Reading the interface between a minibinder and a bacterial nuclease

The starting design is a helical minibinder of 92 residues that rests its first and third helices against a putative pre-16S rRNA nuclease from bacteria.

Target sequence: MTITPPGTSSGRILGIDPGERRVGLALSDPLGIIAQPLAVLDRRRGDFLERLRAALDDNEVTRVVIGLPVSLSGHEGAAARRARALGETVATEIQIPVEFHDERFTTTLAESALLEGDVRRHTRRAVRDKVAAALMLQGYLDGARRERP

Starting design: SLEEAIERLDALLRGGSTALIKAMALKDDPDLKRKAMKVFRKGYNFSKRAFKEMEAAFTPAVLSKKERKYFKFRKKIFKAYLKELRKYLLAQ

Here is the predicted structure of the unmutated complex.
């Protein structure tokens, strides 16, 4: 009996947690189960899209999930508009499917110690950005698994 | 109930994967990475035990038709999840 994972595709999911300047990246395994931190890009660099495309190609990514920062009331402010604008740019310039993930309950109690600890903030910024992206993507992956077949 | 048991296992797995995510990002801080890996290992072990207990408690005899189909689907995902997490324990 041959066991093939259901829903297995030839590609991975890249998660993007867009900040105003810094963009955190995370990557799923090919089965879409575990998110891992990948990198941080600077969207003000002229080669931002080139670097993003390289990350997608190097990791055989077939779709992108972008975090959508919505307030607990559901209000979408400037950060959410930036996320949607980034999604449009990725979809049109890189021509890859983009989905948005509502982050309202993704980063909660258990994660705060690393991100809010006493360590020097400057030396920990890249870690925070990558972890935030991975936690966003993990929440997306977990939510997809709860959907009934 | 089956739904409550699945929610509890999801929470255990989320706790474990969160610790693993932190550990993967902490390559330049070995003490904090080691602490995160300990939390991950403990969460993995709890999740594995909880999954076995859930399989024993929710046999086909106690489940509705819809619940049996849903549980079969969720068991497949839990097994894949635990298998992927185990790889990170072995990659010491």
């Amino acid at each position: 009996m041959t066991i093939t994972p259901p829903g297995t595709s030839s590609g991975r999911i890249l998660g993007i947690d867009p900040g105003e300047r810094r963009v955190g990246l995370a990557l799923s395994d090919p089965l879409g189960i575990i998110a891992q931190p990948l990198a941080v890009l600077d969207r003000r660099r002229g080669d931002f899209l080139e670097r993003l495309r390289a990350a997608l190609d190097d990791n055989e990514v077939t779709r992108v999930v972008i975090g959508l920062p919505v307030s607990l009331s559901g209000h979408e402010g400037a950060a959410a508009r930036r996320a949607r604008a980034l999604g449009e740019t990725v979809a049109t310039e890189i021509q890859i499917p983009v989905e948005f993930h509502d982050e309202r309950f993704t980063t909660t109690l258990a994660e705060s110690a690393l991100l809010e600890g006493d360590v020097r903030r400057h030396t920990r910024r890249a870690v925070r950005d990558k972890v935030a992206a991975a936690l966003m993507l993990q929440g997306y992956l977990d939510g997809a698994r709860r959907e009934r077949p | 109930s089956l739904e409550e048991a699945i929610e509890r296992l999801d929470a255990l797995l989320r706790g474990g994967s969160t610790a693993l995510i932190k550990a993967m990002a902490l390559k330049d801080d070995p003490d904090l990475k080691r602490k995160a890996m300990k939390v991950f290992r403990k969460g993995y072990n709890f999740s594995k035990r909880a999954f076995k207990e859930m399989e024993a408690a929710f046999t086909p005899a106690v489940l509705s038709k819809k619940e049996r189909k849903y549980f079969k689907f969720r068991k497949k995902i839990f097994k894949a999840y635990l298998k992927e997490l185990r790889k990170y324990l072995l990659a010491q």

Every structure and binding outcome here is computed, with no laboratory measurement behind it.

On binder helix 1, Ile21 nestles among the target's Pro37, Val131, Ala134, Leu135 and Gln138. The binder's Thr18, Met24 and Ala25 extend this largely nonpolar contact, and its Asp10 forms a salt bridge with target Arg146. On helix 3, Tyr81 lies against the target's Ile33, Ile34 and Arg145 and hydrogen-bonds to Gln138, while binder Glu84 sits near another negative charge, target Asp29. Each design below substitutes binder residues in the incumbent, the best design so far, and is compared with it.

What does Tyr88→Ser do on helix 3?

Prediction: It gives a far poorer predicted binder. Tyr88 has no steady contact with the target, yet with serine the binder cannot be placed reliably. The contacts do not explain this.

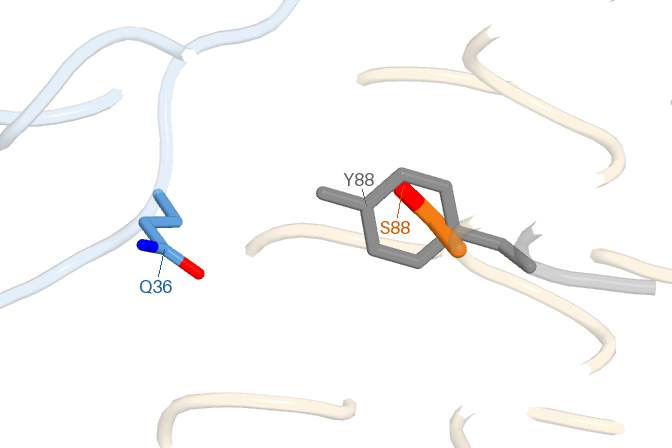
Tyr88→Ser near target Gln36, with the old side chain gray, the new one orange and the target's residues blue. Here and below, any dashes link polar atoms that lie close in one sampled model; a bond that most other predictions lack is treated as absent in the text.

How does Ala80→Tyr fare on the same helix?

Prediction: The calculation disfavors it. Alanine only grazes target Ile33, and tyrosine leaves the binding position uncertain. There may be too little room for a ring.

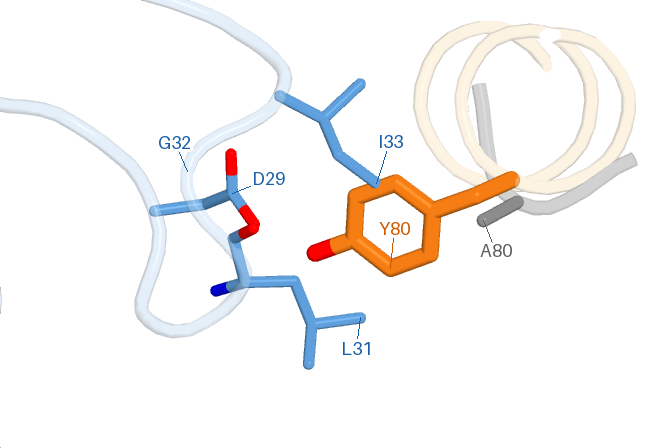
Ala80→Tyr, overlaid on the incumbent's pose, with target Asp29, Leu31, Gly32 and Ile33.

What follows from reversing a helix 3 charge with Arg74→Glu?

Prediction: This design is strongly disfavored. Arg74 brushes target Arg146, so an acid might seem a natural partner, but no dependable complex emerges. Simple charge pairing does not account for the result.

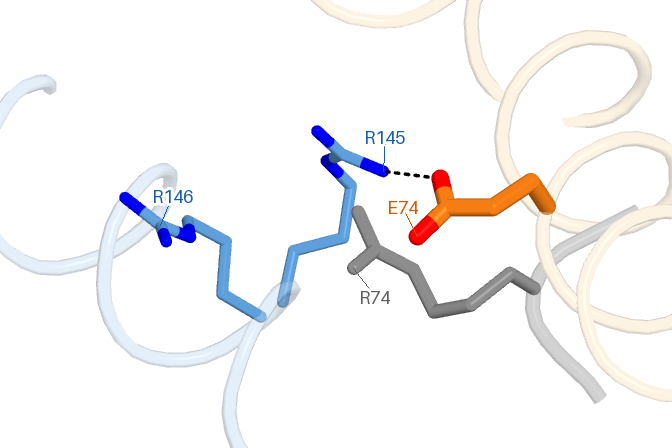
Arg74→Glu beside target Arg145 and Arg146.

What about Ile21→Leu + Met24→Leu + Asp29→Gln, in helix 1 and the following loop?

Prediction: Together they make a poorer predicted binder, with no settled placement. Ile21 fills the nonpolar patch, Met24 meets target Gln36 and Pro37, and the binder's own Asp29 has no steady partner. Leucine keeps the hydrophobicity but alters the shape, which may matter, though no single substitution can be blamed.

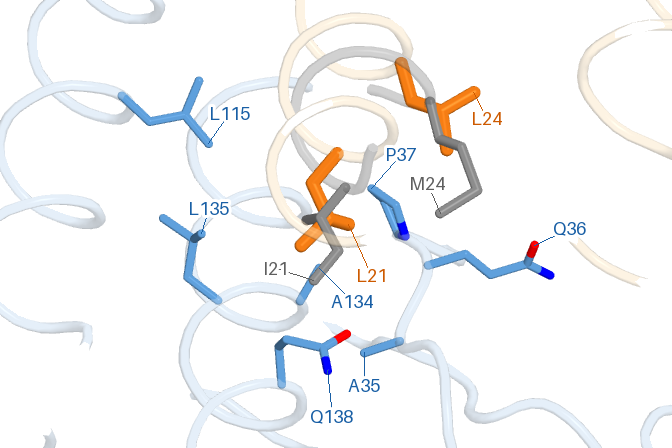
Ile21→Leu + Met24→Leu among target residues including Gln36, Pro37, Ala134, Leu135 and Gln138.

How does helix 1 respond to Ala25→Leu?

Prediction: Modelled binding is much poorer. Alanine's methyl group rests on target Pro37, whereas the leucine variant finds no convincing fit. A larger side chain probably holds the helix away from the surface.

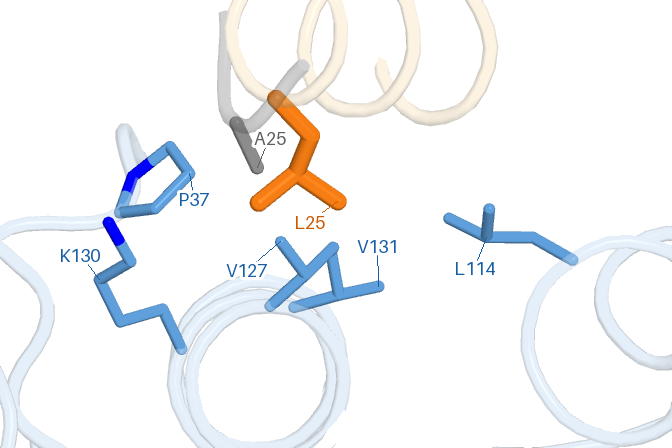
Ala25→Leu, overlaid on the incumbent's pose, with target Pro37, Leu114, Val127, Lys130 and Val131.

Does ring size matter in Phe73→Trp, on helix 3?

Prediction: The two designs are about level, and phenylalanine stays. Tryptophan keeps the contact with target Pro149 and adds Arg148. Elsewhere, binder Asp28 pairs with target Arg124 and binder Lys35 meets target Leu115. Extra contacts need not improve predicted binding.

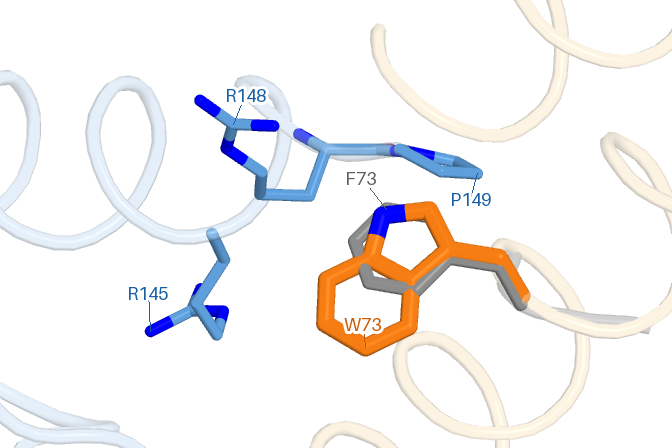
Phe73→Trp, with the old binder overlaid on the new pose, near target Arg145, Arg148 and Pro149.

What happens when Asp10→Glu lengthens an acid on helix 1?

Prediction: Little changes, so aspartate remains. Either acid forms the salt bridge with target Arg146, suggesting that this pairing tolerates a difference in reach.

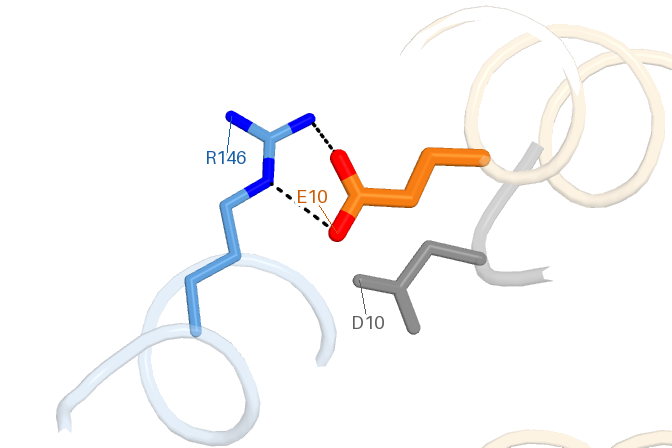
Asp10→Glu beside target Arg146.

How does the charge reversal Glu84→Lys play out on helix 3?

Prediction: The calculation heavily disfavors it. Glutamate touches target Ile33 and lies near Asp29, where lysine could in principle replace repulsion with attraction. Instead the binder's placement becomes unreliable, for reasons the contacts leave open.

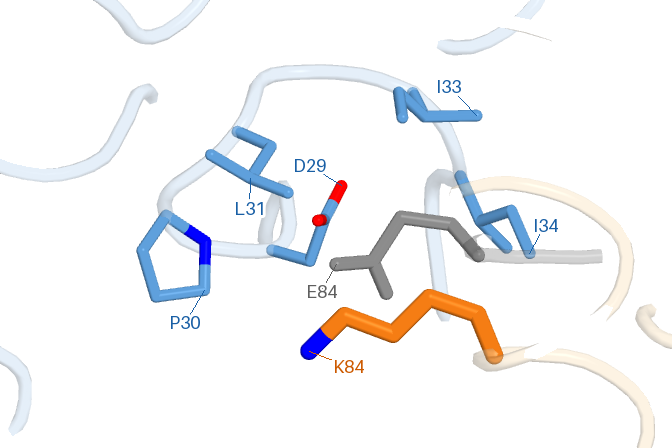
Glu84→Lys with target Asp29, Pro30, Leu31, Ile33 and Ile34.

What does Phe46→Leu do on helix 2?

Prediction: It yields a better predicted binder, which becomes the incumbent. Neither side chain steadily touches the target. However, binder Ser17 now meets target Gln138, and binder Lys22 reaches target Glu116 and hydrogen-bonds to the backbone of Ser112. Leucine may act indirectly, by adjusting how the binder's helices sit together.

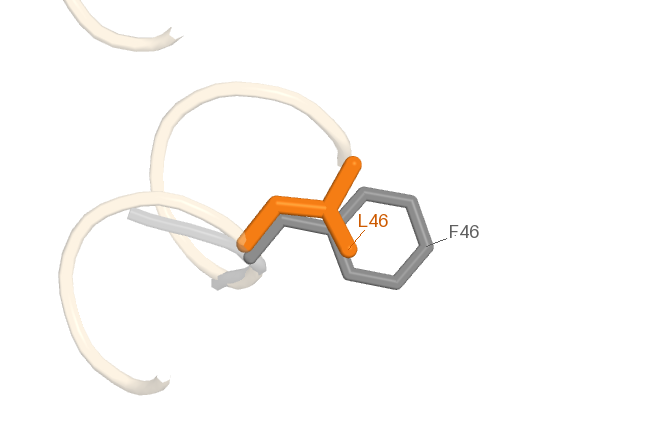
Phe46→Leu, with the old binder overlaid on the new pose and no target residue close enough to draw.

Where does Ser17→Asn + Ile21→Trp + Glu84→Lys lead, across helices 1 and 3?

Prediction: The result is a far poorer predicted binder, lacking a trustworthy docking position. Ser17 had touched target Gln138, and tryptophan may overfill the adjoining patch that held Ile21. But Lys84 was already strongly disfavored alone, so the other two cannot be judged separately.

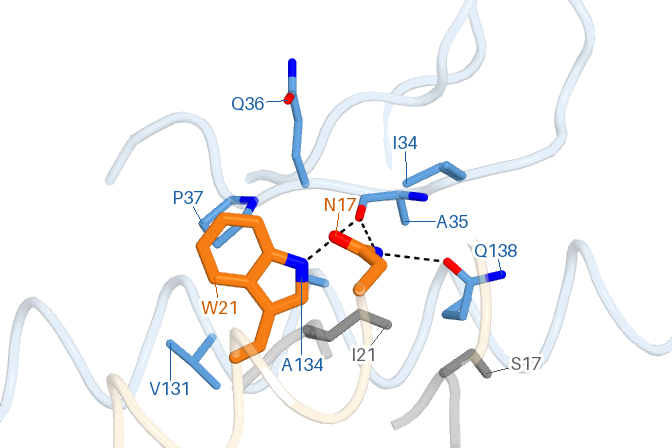
Ser17→Asn + Ile21→Trp among target residues including Ile34, Pro37, Val131, Ala134 and Gln138.

And Ser17→Thr by itself?

Prediction: This design is favored, and Thr17 joins Leu46 in the incumbent. Threonine keeps the hydroxyl and the contact with target Gln138, and its extra methyl may give a closer fit. Binder Arg14 gains a salt bridge with target Glu103, and binder Tyr88 reaches target Ile34, although Lys22 loses its hydrogen bond to the target backbone.

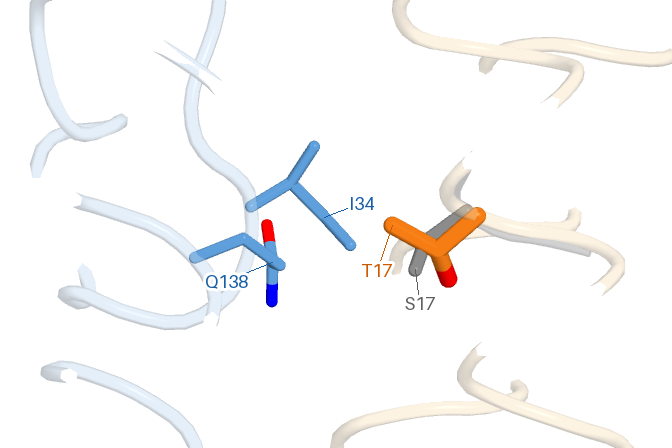
Ser17→Thr beside target Ile34 and Gln138.

What is the effect of Lys66→Tyr on helix 3?

Prediction: Expected binding falls sharply. Lysine only skims target Arg148, and tyrosine finds no steady partner. The binder shifts, losing its Arg14 salt bridge and the contact of its Ile21 with target Leu135. A peripheral substitution can apparently disturb the center of the interface.

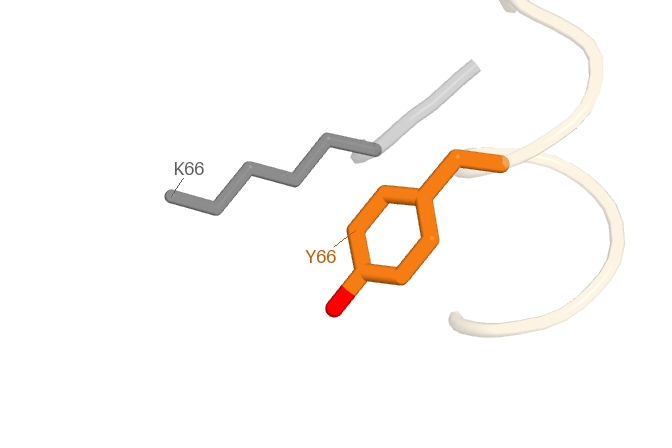
Lys66→Tyr, with no target residue close enough to draw.

How does Glu84→Phe compare?

Prediction: It is a poorer predicted binder. The ring removes the like-charge pairing and lies against target Asp29, Leu31, Ile33 and Ile34. Meanwhile the binder's Arg14 salt bridge disappears and its Ile21 leaves target Val131. Covering an aspartate without offering a hydrogen bond may also carry a cost.

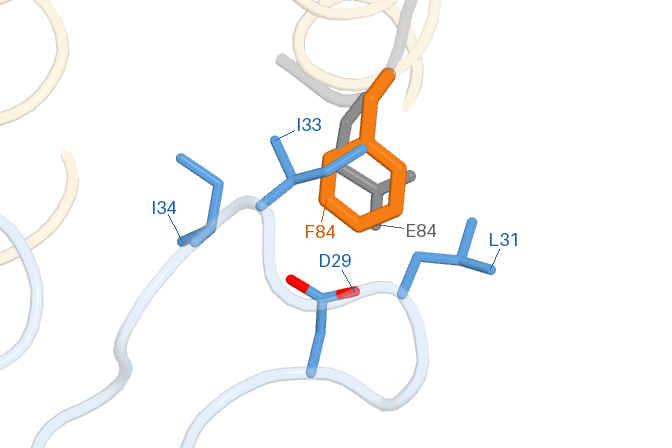
Glu84→Phe with target Asp29, Leu31, Ile33 and Ile34.

What comes of Leu20→Val + Tyr81→Trp + Tyr88→Phe, on helices 1 and 3?

Prediction: The combination is strongly disfavored, and its binding geometry is unresolved. Leu20 lightly touches target Ile34, Tyr88 rests on it, and Tyr81 hydrogen-bonds to target Gln138 and Asp142. Tryptophan's bulk is a plausible cause, but this design does not isolate it.

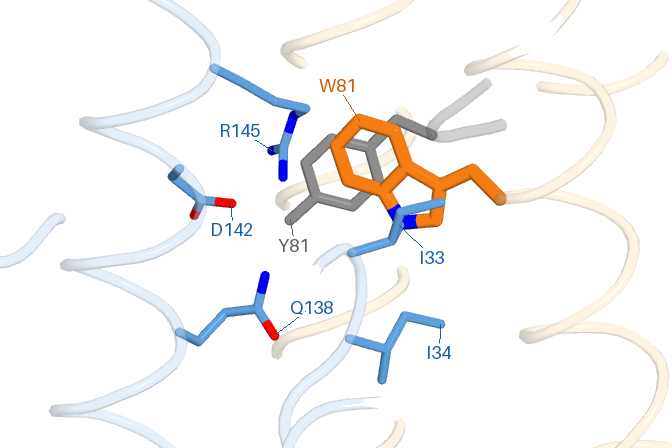
Tyr81→Trp with target Ile33, Ile34, Gln138, Asp142 and Arg145.

What does Leu26→Trp do in the loop after helix 1?

Prediction: It is roughly a tie, and leucine is retained. Tryptophan turns glancing contacts with target Val119, Thr123 and Val127 into firmer contact with Val127. The binder also shifts, taking its Ile21 off target Pro37 and Leu135 and breaking its Arg14 salt bridge, so gains and losses may cancel.

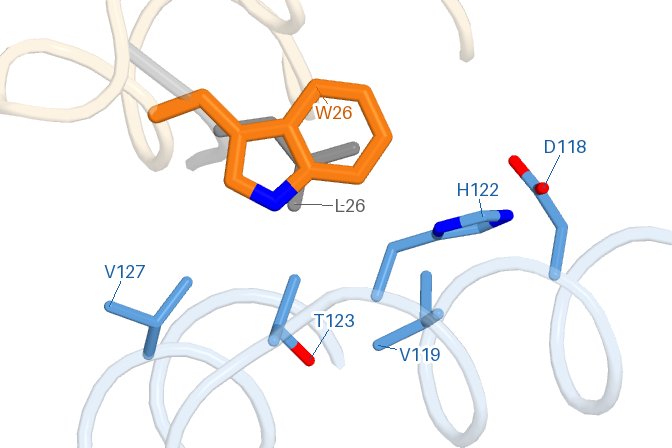
Leu26→Trp with target Asp118, Val119, His122, Thr123 and Val127.

How does Tyr81→His fare on helix 3?

Prediction: The calculation favors it, making this the incumbent. Histidine keeps contact with target Ile33 but gives up tyrosine's other contacts, including the hydrogen bonds to Gln138 and Asp142. The backbone of binder Ile77 gains a hydrogen bond to target Arg145, perhaps because the smaller ring lets that arginine approach.

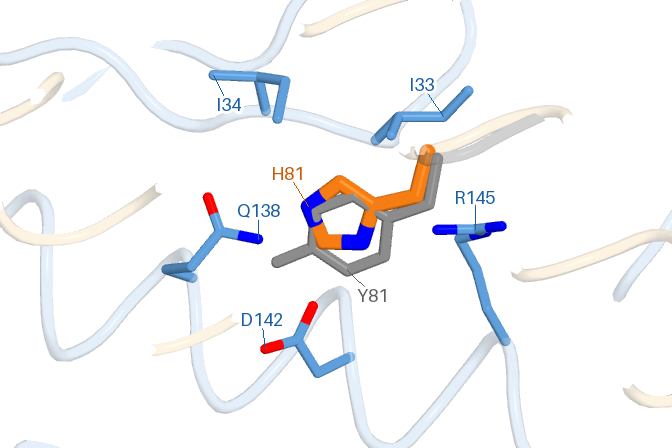
Tyr81→His with target Ile33, Ile34, Gln138, Asp142 and Arg145.

What about Gly16→Ala + Ile77→Gln + Glu84→Gln, on helices 1 and 3?

Prediction: This is a better predicted binder, and all three are kept. Gln84 replaces the like-charge pairing with a hydrogen bond to target Asp29 and touches Leu31 and Ile33. Gln77 lies against target Arg145, as isoleucine did, but the hydrogen bond now goes to that arginine's backbone. Position 16 still has no steady target contact, though alanine may stabilize the helix. The credit cannot be divided among them.

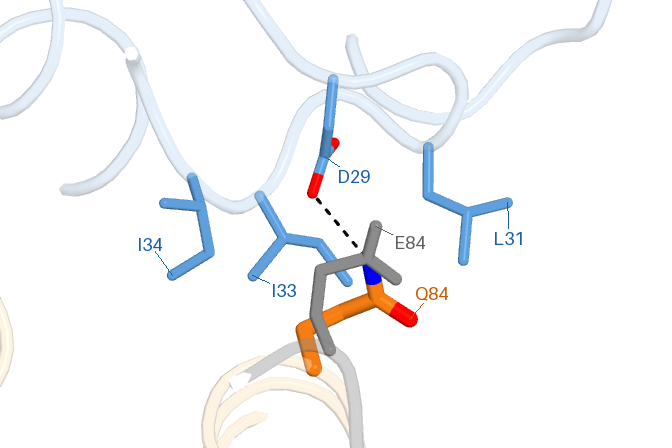
Glu84→Gln with target Asp29, Leu31, Ile33 and Ile34.

The best design overall carries Gly16→Ala + Ser17→Thr + Phe46→Leu + Ile77→Gln + Tyr81→His + Glu84→Gln. It is a far better predicted binder than the start, and its interface is modelled with confidence.

Final design: SLEEAIERLDALLRGATTALIKAMALKDDPDLKRKAMKVFRKGYNLSKRAFKEMEAAFTPAVLSKKERKYFKFRKKQFKAHLKQLRKYLLAQ

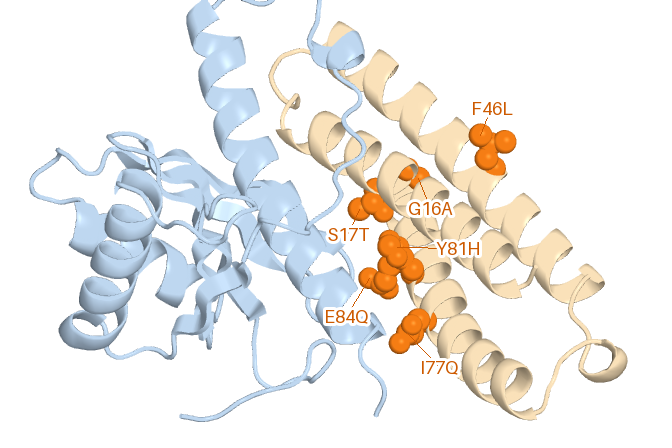
The final complex, with the target pale blue, the binder pale orange and side chains that differ from the start as orange spheres.

Against this target, the predictions favor a closely fitted helix 1. Binder Ile21 covers target Val131, Ala134, Leu135 and Gln138, flanked by the binder's Thr17 and Thr18, while Met24 and a small Ala25 meet target Pro37. Either acid at binder position 10 can pair with target Arg146. On helix 2, leucine is preferred to phenylalanine at 46, apparently indirectly.

On helix 3, they favor moderately sized polar side chains that both pack and hydrogen-bond: His81 by target Ile33 and Arg145 and, as part of a combined change, Gln77 by target Arg145 and Gln84 by target Asp29. Binder Leu85 and Tyr88 cover target Ile34, and either phenylalanine or tryptophan at 73 suits the target's tail.

The predictions argue against bulk at binder positions 25 and 80, lysine or phenylalanine at 84, and the tested combinations that replace Ile21. They also disfavor tyrosine at 66, glutamate at 74 and serine at 88, so a residue with little visible contact is not necessarily free to change.